Student: The binder covers a surface made mostly of loops, with a few strand residues, on a phospholipid-binding protein of the PBP family.

The target is MASMTLTSPAFQPNEKIPPRYTCDGDNINPPLHIHDVPLGTRSLALIVDDPDAPKGTWTHWIVWNINPRTPEIAENTVPRESYAGKNTWHRNSYGGPCPPSGTHHYFFKLYALDTVPELAGNASREQLEEAMEGHVVATAELVGLYGRA

The starting minibinder, 65 residues long, is DYYARLSPRQQRAYDEMVEILKDNPDPSDAEFDRALEEVAARYGVPLREFFRVFEAAYMDALEDQ

Computed backbone of the complex, before any changes:
């Protein structure tokens, strides 16, 4: 079975995320490339988070209703007809890495769904995860690092 | 603690931004950006610097419910 994958031309897995995509630069989402989405997928969802944050997992970006045939998400772009929900800073947009200390791991988690979630445009991560329950047919993950030294 | 390392001016700006979010916990991105701009200007902190201060300090301070 072919495995869905998520990559970025801006950094290799477990490599430093360029400052451009962090609070120390332009604070925009990096470009992402999507490969081998399973046949029959109805939509994609993306969750970007940092489990290393001092008070528990910090959500940087949530996006759903991504067209399953989308080959890439360009930098500084929410895919056409998709929705971006609330991150932990209370924004409906990508928030870049901004660790208060140390080097953190940033997980770009892609989900292939057999459904199209019906959520309001300001939905929370919890609401998205509830809508995804029982509908995830594949996952992919890209991990980047960032520390402010 | 990240907040403790901030200058007094940065701390006052951060505290005001937190109060604004308490009063409007579901802002639009435009409302959020406007608030950052206004607070940064009020306390004389460059906007780009205040943005980084707020994001890091908020992450360090936010308690799980």
């Amino acid at each position: 079975m072919a495995s869905m994958t998520l990559t970025s031309p801006a950094f290799q897995p477990n490599e430093k995320i360029p400052p451009r995509y962090t609070c120390d630069g332009d604070n925009i989402n990096p470009p992402l490339h999507i490969h081998d989405v399973p046949l029959g997928t109805r939509s994609l969802a993306l969750i970007v988070d940092d489990p290393d944050a001092p008070k528990g997992t910090w959500t940087h970006w949530i996006v759903w209703n991504i067209n399953p045939r989308t080959p890439e998400i360009a930098e500084n772009t929410v895919p056409r007809e998709s929705y971006a929900g609330k991150n932990t800073w209370h924004r409906n947009s990508y928030g870049g890495p901004c660790p208060p200390s140390g080097t953190h791991h940033y997980f770009f988690k892609l989900y292939a769904l057999d459904t199209v979630p019906e959520l309001a445009g300001n939905a929370s991560r919890e609401q998205l995860e509830e809508a995804m329950e029982g509908h995830v047919v594949a996952t992919a993950e890209l991990v980047g690092l960032y520390g402010r030294a | 603690d990240y907040y403790a390392r901030l200058s007094p001016r940065q701390q006052r700006a951060y505290d005001e931004m937190v109060e604004i979010l308490k009063d409007n916990p579901d802002p639009s991105d435009a409302e959020f950006d406007r608030a950052l701009e206004e607070v940064a200007a009020r306390y004389g902190v460059p906007l780009r610097e205040f943005f980084r201060v707020f994001e890091a300090a908020y992450m360090d301070a936010l308690e799980d419910q």

How does it sit there?

Tutor: Its third helix lies across the target's W58, W89 and P100, while its second helix and the preceding loop meet the target's K86, H90 and R91. Every structure and binding effect here is computed, not measured. Changes are numbered along the binder, and each design is compared with the parent sequence, the best so far.

Student: What happens with R to K at position 48 and M to E at position 59?

Tutor: Predicted affinity rises, and this becomes the parent sequence. The binder's R48 hydrogen bonds to the target's G25 backbone, whereas K48 finds no stable partner. Like methionine, E59 rests against the target's A53, W58 and P100, but it loses P54 and W89 and approaches the negative D50. These contacts don't explain the gain, and neither change can be credited alone.

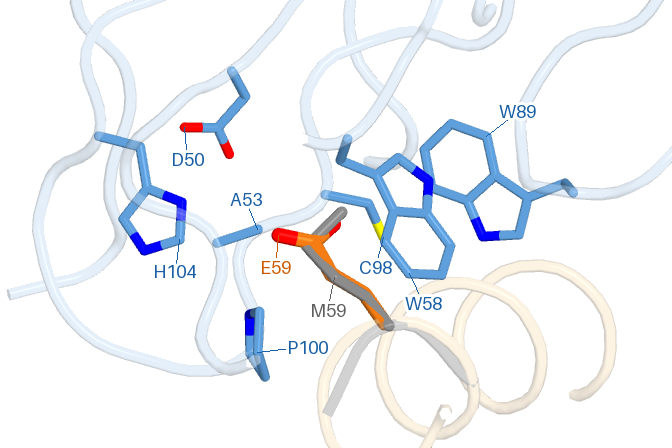
M to E at position 59 near the target's D50, A53, W58 and P100, with the old side chain gray, the new one orange and target residues blue. The close-ups each come from a single predicted structure, whose polar contacts are dashed; the text follows the consensus of the predictions, so the two can differ.

Student: And R to W at position 5, with E to L at position 59?

Tutor: Predicted affinity falls steeply, and the binder has no reliable placement. Both new side chains are hydrophobic, and tryptophan cannot mimic arginine, which in the starting design hydrogen bonds to the target's P100 backbone. Either change could be responsible.

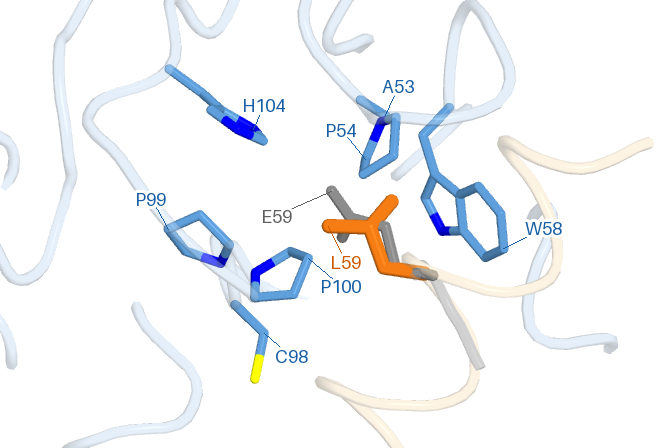
E to L at position 59, overlaid on the parent pose, near the target's A53, W58 and P100.

Student: What about Y to Q at position 58?

Tutor: There is a large fall in predicted affinity, with no dependable pose. The binder's Y58 nestles against the target's W58, W89 and H90 and hydrogen bonds to H90. Glutamine can form hydrogen bonds too, so the missing ring is probably what matters among these aromatic neighbours.

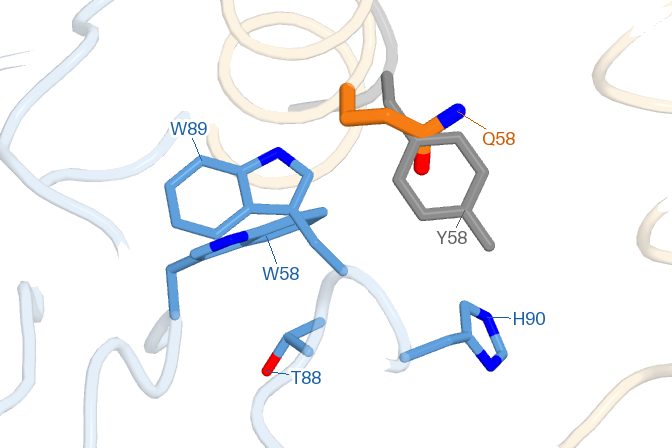
Y to Q at position 58, overlaid on the parent pose, beside the target's W58, W89 and H90.

Student: How does R to M at position 5 fare with A to V at position 56?

Tutor: Predicted affinity falls. Valine presses against the target's C98 and P100, which alanine only grazes. However, methionine makes no lasting contact, and the binder's Y2 leaves P100. The added packing may not make up for these losses.

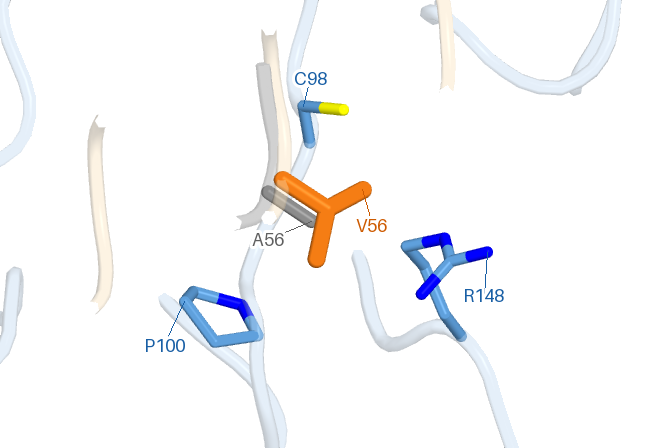
A to V at position 56, near the target's C98 and P100.

Student: What does Y to W at position 2 do?

Tutor: Predicted affinity falls sharply, and the pose becomes uncertain. The tyrosine ring lies against the target's P100, a common pairing with proline. Tryptophan is also aromatic, so its larger size or different shape may be the difficulty.

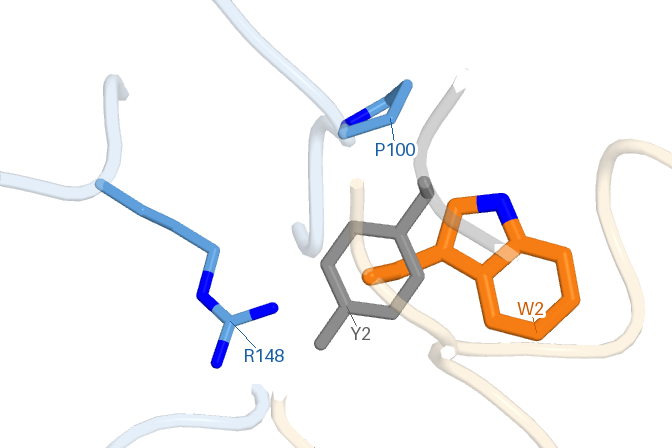
Y to W at position 2, near the target's P100 and R148.

Student: Suppose Y to Q at position 58 comes with D to V at position 60?

Tutor: Predicted affinity falls a long way, with no trustworthy pose. The binder's D60 touches the target's P100 in the parent sequence, but we learn little about replacing it, since the glutamine causes a large fall by itself.

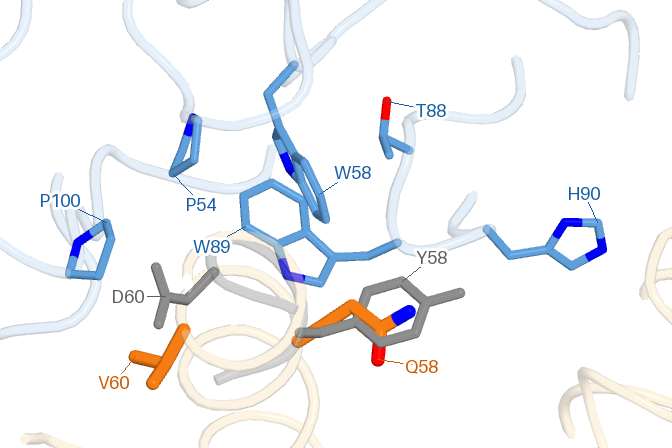
Y to Q at position 58 and D to V at position 60, with the target's W58, W89, H90 and P100.

Student: What comes of P to Q at position 27?

Tutor: Predicted affinity stays about level, so the parent sequence stands. Glutamine keeps the backbone hydrogen bond to the target's K86 but loses proline's contact with H90. The binder's P25 and D26 also lose their bonds to the target's H90, K86 and N122, while its A56 gains contact with P100. Those loop bonds seem dispensable in this design.

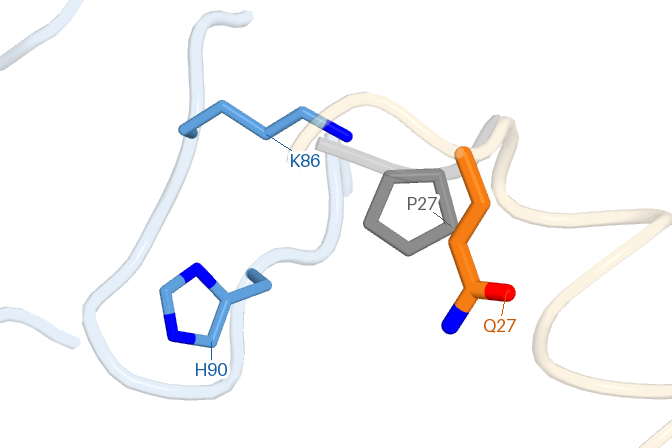
P to Q at position 27, beside the target's K86 and H90.

Student: And R to G at position 52?

Tutor: Predicted affinity hardly moves. Arginine leans on the target's C23, while glycine only brushes C98 and R148. The binder's F51 and A56 pick up contacts with the target's C23 and P100, which may compensate. Arginine apparently adds little here.

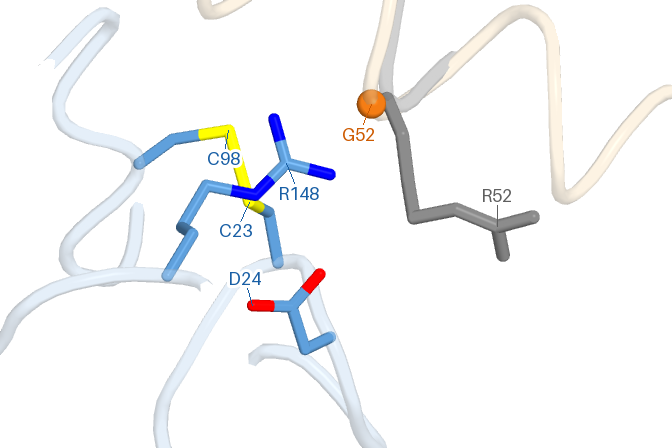
R to G at position 52, with the target's C23, D24, C98 and R148.

Student: What about R to Y at position 52?

Tutor: Predicted affinity falls heavily, leaving no credible pose. Since both flexible arginine and tiny glycine are tolerated, a broad, rigid ring may not fit beside the target's C23.

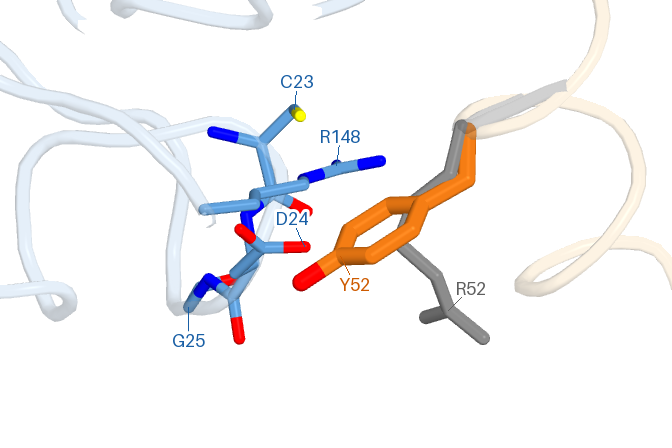
R to Y at position 52, overlaid on the parent pose, near the target's C23, D24 and R148.

Student: And R to Q at position 52?

Tutor: Predicted affinity rises, and the change is carried forward. Where arginine merely touches the target's C23, glutamine hydrogen bonds to that residue's backbone and to D24. The binder's F51 and A56 gain contacts too, but they do so with glycine as well, so the well-placed amide is the likelier cause.

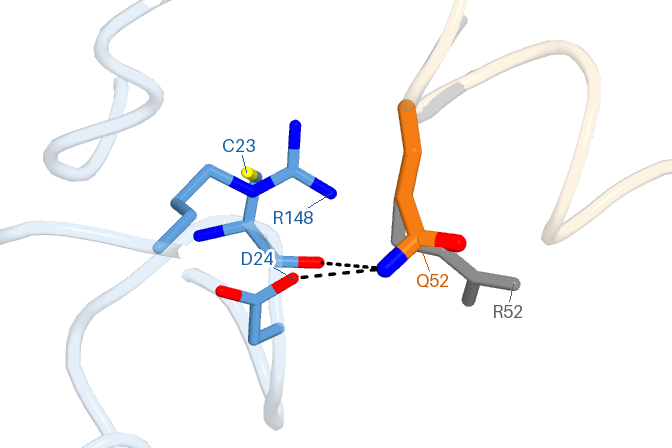
Close-up of R to Q at position 52, with the target's C23, D24 and R148.

Student: What follows from P to A at position 27 and E to N at position 63?

Tutor: The pair brings a fall in predicted affinity. The binder's loop loses its bonds to the target's K86, H90 and N122, and neutral asparagine gives up glutamate's salt bridge with the target's K55. Glutamine at position 27 sheds most of the same loop bonds without cost, which casts suspicion on position 63, though neither change is isolated.

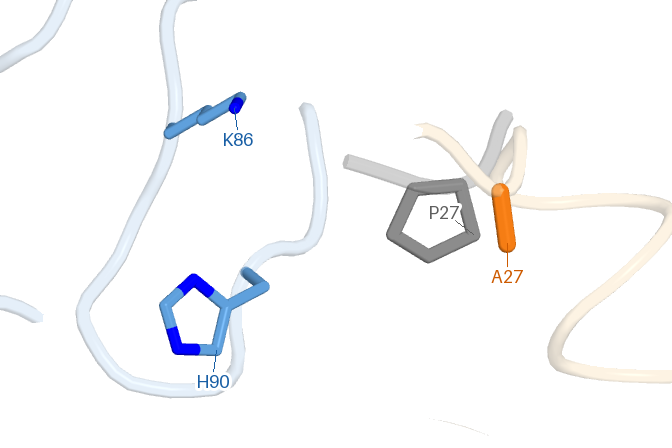
P to A at position 27, beside the target's K86 and H90.

Student: How about F to D at position 32 with Y to I at position 58?

Tutor: Predicted affinity falls drastically, and no convincing pose emerges. The binder loses the ring lying against the target's R91 and the ring meeting W58, W89 and H90. Isoleucine is hydrophobic but offers neither a flat face nor a hydroxyl. That fits a need for tyrosine, although position 32 may contribute.

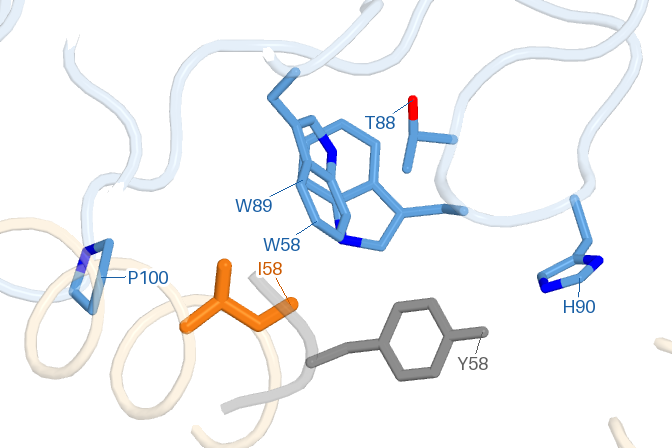
Y to I at position 58, overlaid on the parent pose, near the target's W58, W89 and H90.

Student: What happens with E to M at position 55 and L to V at position 62?

Tutor: Predicted affinity rises, making this the parent sequence. Methionine keeps glutamate's contacts with the target's W89 and C98, including the backbone hydrogen bond to W89, and also reaches C23 and G95. Valine, like leucine, touches the target's W58. An uncharged chain plausibly suits the largely nonpolar patch around position 55, but the two changes are not separated.

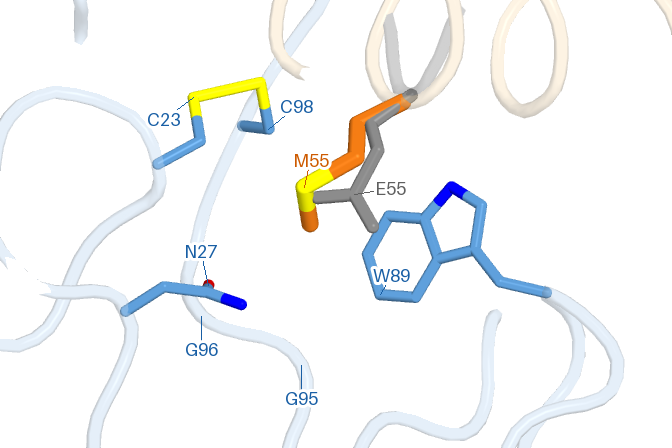
E to M at position 55, with the target's C23, W89, G95 and C98.

Student: And M to W at position 55?

Tutor: Here predicted affinity falls. Tryptophan retains the target's W89 and C98 but trades C23 and G95 for R91. The binder's F54 leaves the target's W89, and its D29 loses a bond to the S93 backbone. The bulky ring may unsettle the surrounding fit.

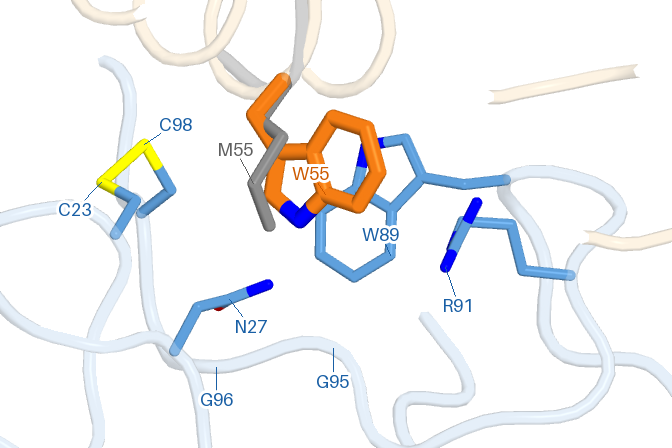
M to W at position 55, near the target's W89, R91 and C98.

Student: What about D to N at position 26 with M to R at position 55?

Tutor: Together they make predicted affinity fall. Asparagine loses aspartate's salt bridge with the target's K86 and its hydrogen bond to N122. Arginine gives up the target's C23 but adds hydrogen bonds to N27 and the G96 backbone. Burying its charge may cost more than those bonds repay, though position 26 could share the blame.

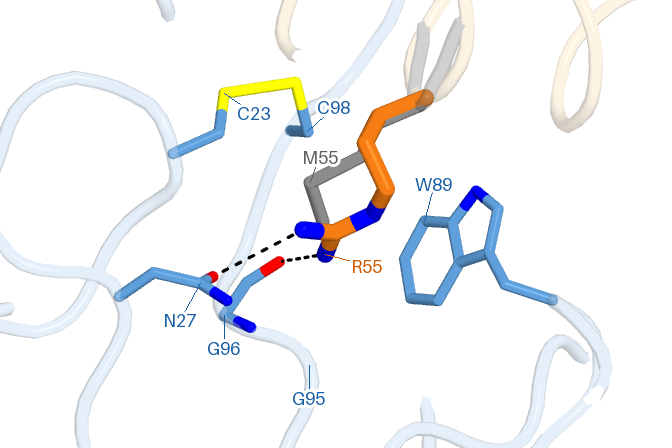
M to R at position 55, with the target's N27, W89, G96 and C98.

Student: What does F to D at position 51 do?

Tutor: Predicted affinity is essentially unchanged, and phenylalanine stays. Its ring rests on the target's N27, which aspartate scarcely reaches. The binder's M55 now meets that residue, perhaps covering the loss.

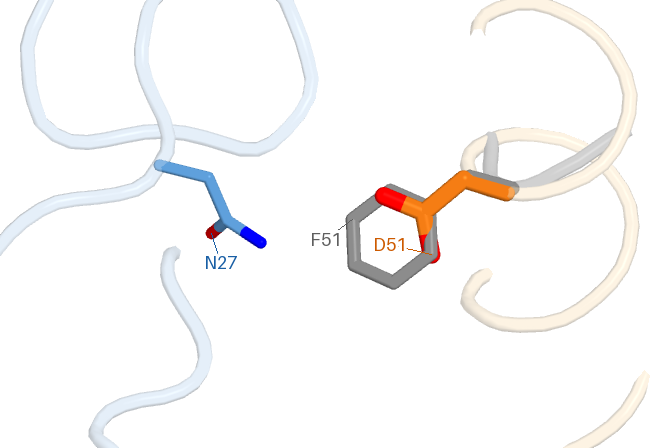
F to D at position 51, beside the target's N27.

Student: And M to V at position 55?

Tutor: Predicted affinity holds roughly steady, so methionine is kept. Valine preserves the contacts with the target's W89 and C98, including the backbone hydrogen bond, but misses C23 and G95. The binder's F51 takes up C23. Methionine's extra reach therefore seems unnecessary.

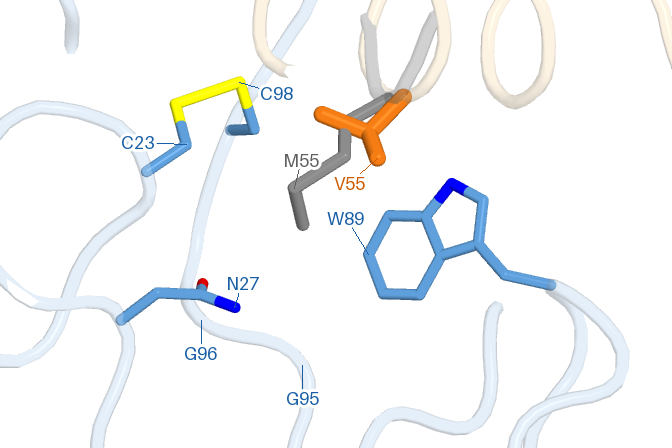
M to V at position 55, near the target's C23, W89, G95 and C98.

Student: Which design is best overall?

Tutor: The one combining K48, Q52, M55, E59 and V62 in the binder. Its predicted affinity is far above the starting design's, and its interface is modelled with confidence.

Its sequence is DYYARLSPRQQRAYDEMVEILKDNPDPSDAEFDRALEEVAARYGVPLKEFFQVFMAAYEDAVEDQ

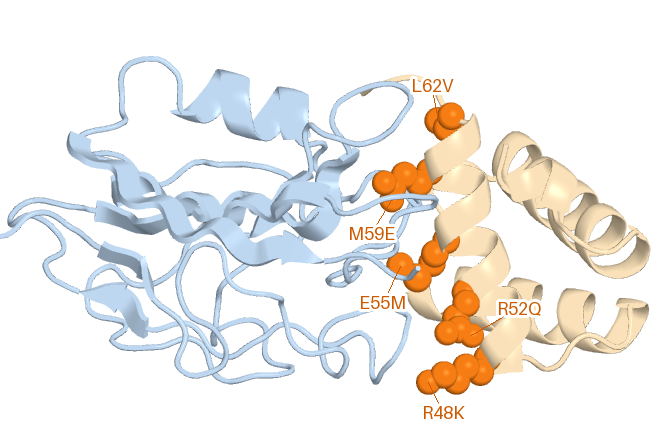
The final complex, with the target pale blue, the binder pale orange and side chains that differ from the start as orange spheres.

Student: So what does this target want from a binder?

Tutor: The predictions favor tyrosine at binder position 58, against the target's W58, W89 and H90, and tyrosine at position 2, against P100. At position 52 they favor glutamine, bonding to the target's C23 and D24. At position 55 they favor a modest nonpolar side chain, methionine or valine, against the target's W89 and C98.

The binder's D29, F32 and D33 surround the target's R91, and its E63 meets K55, though none is changed alone. Its K48, E59 and V62 arrive only in pairs of changes, so their individual worth is uncertain. Positions 27 and 51 each tolerate a polar replacement.

The predictions argue against losing the ring at position 58, putting tyrosine at position 52, or putting tryptophan at position 2 or 55. On this surface, a side chain's fit appears to count for more than its size.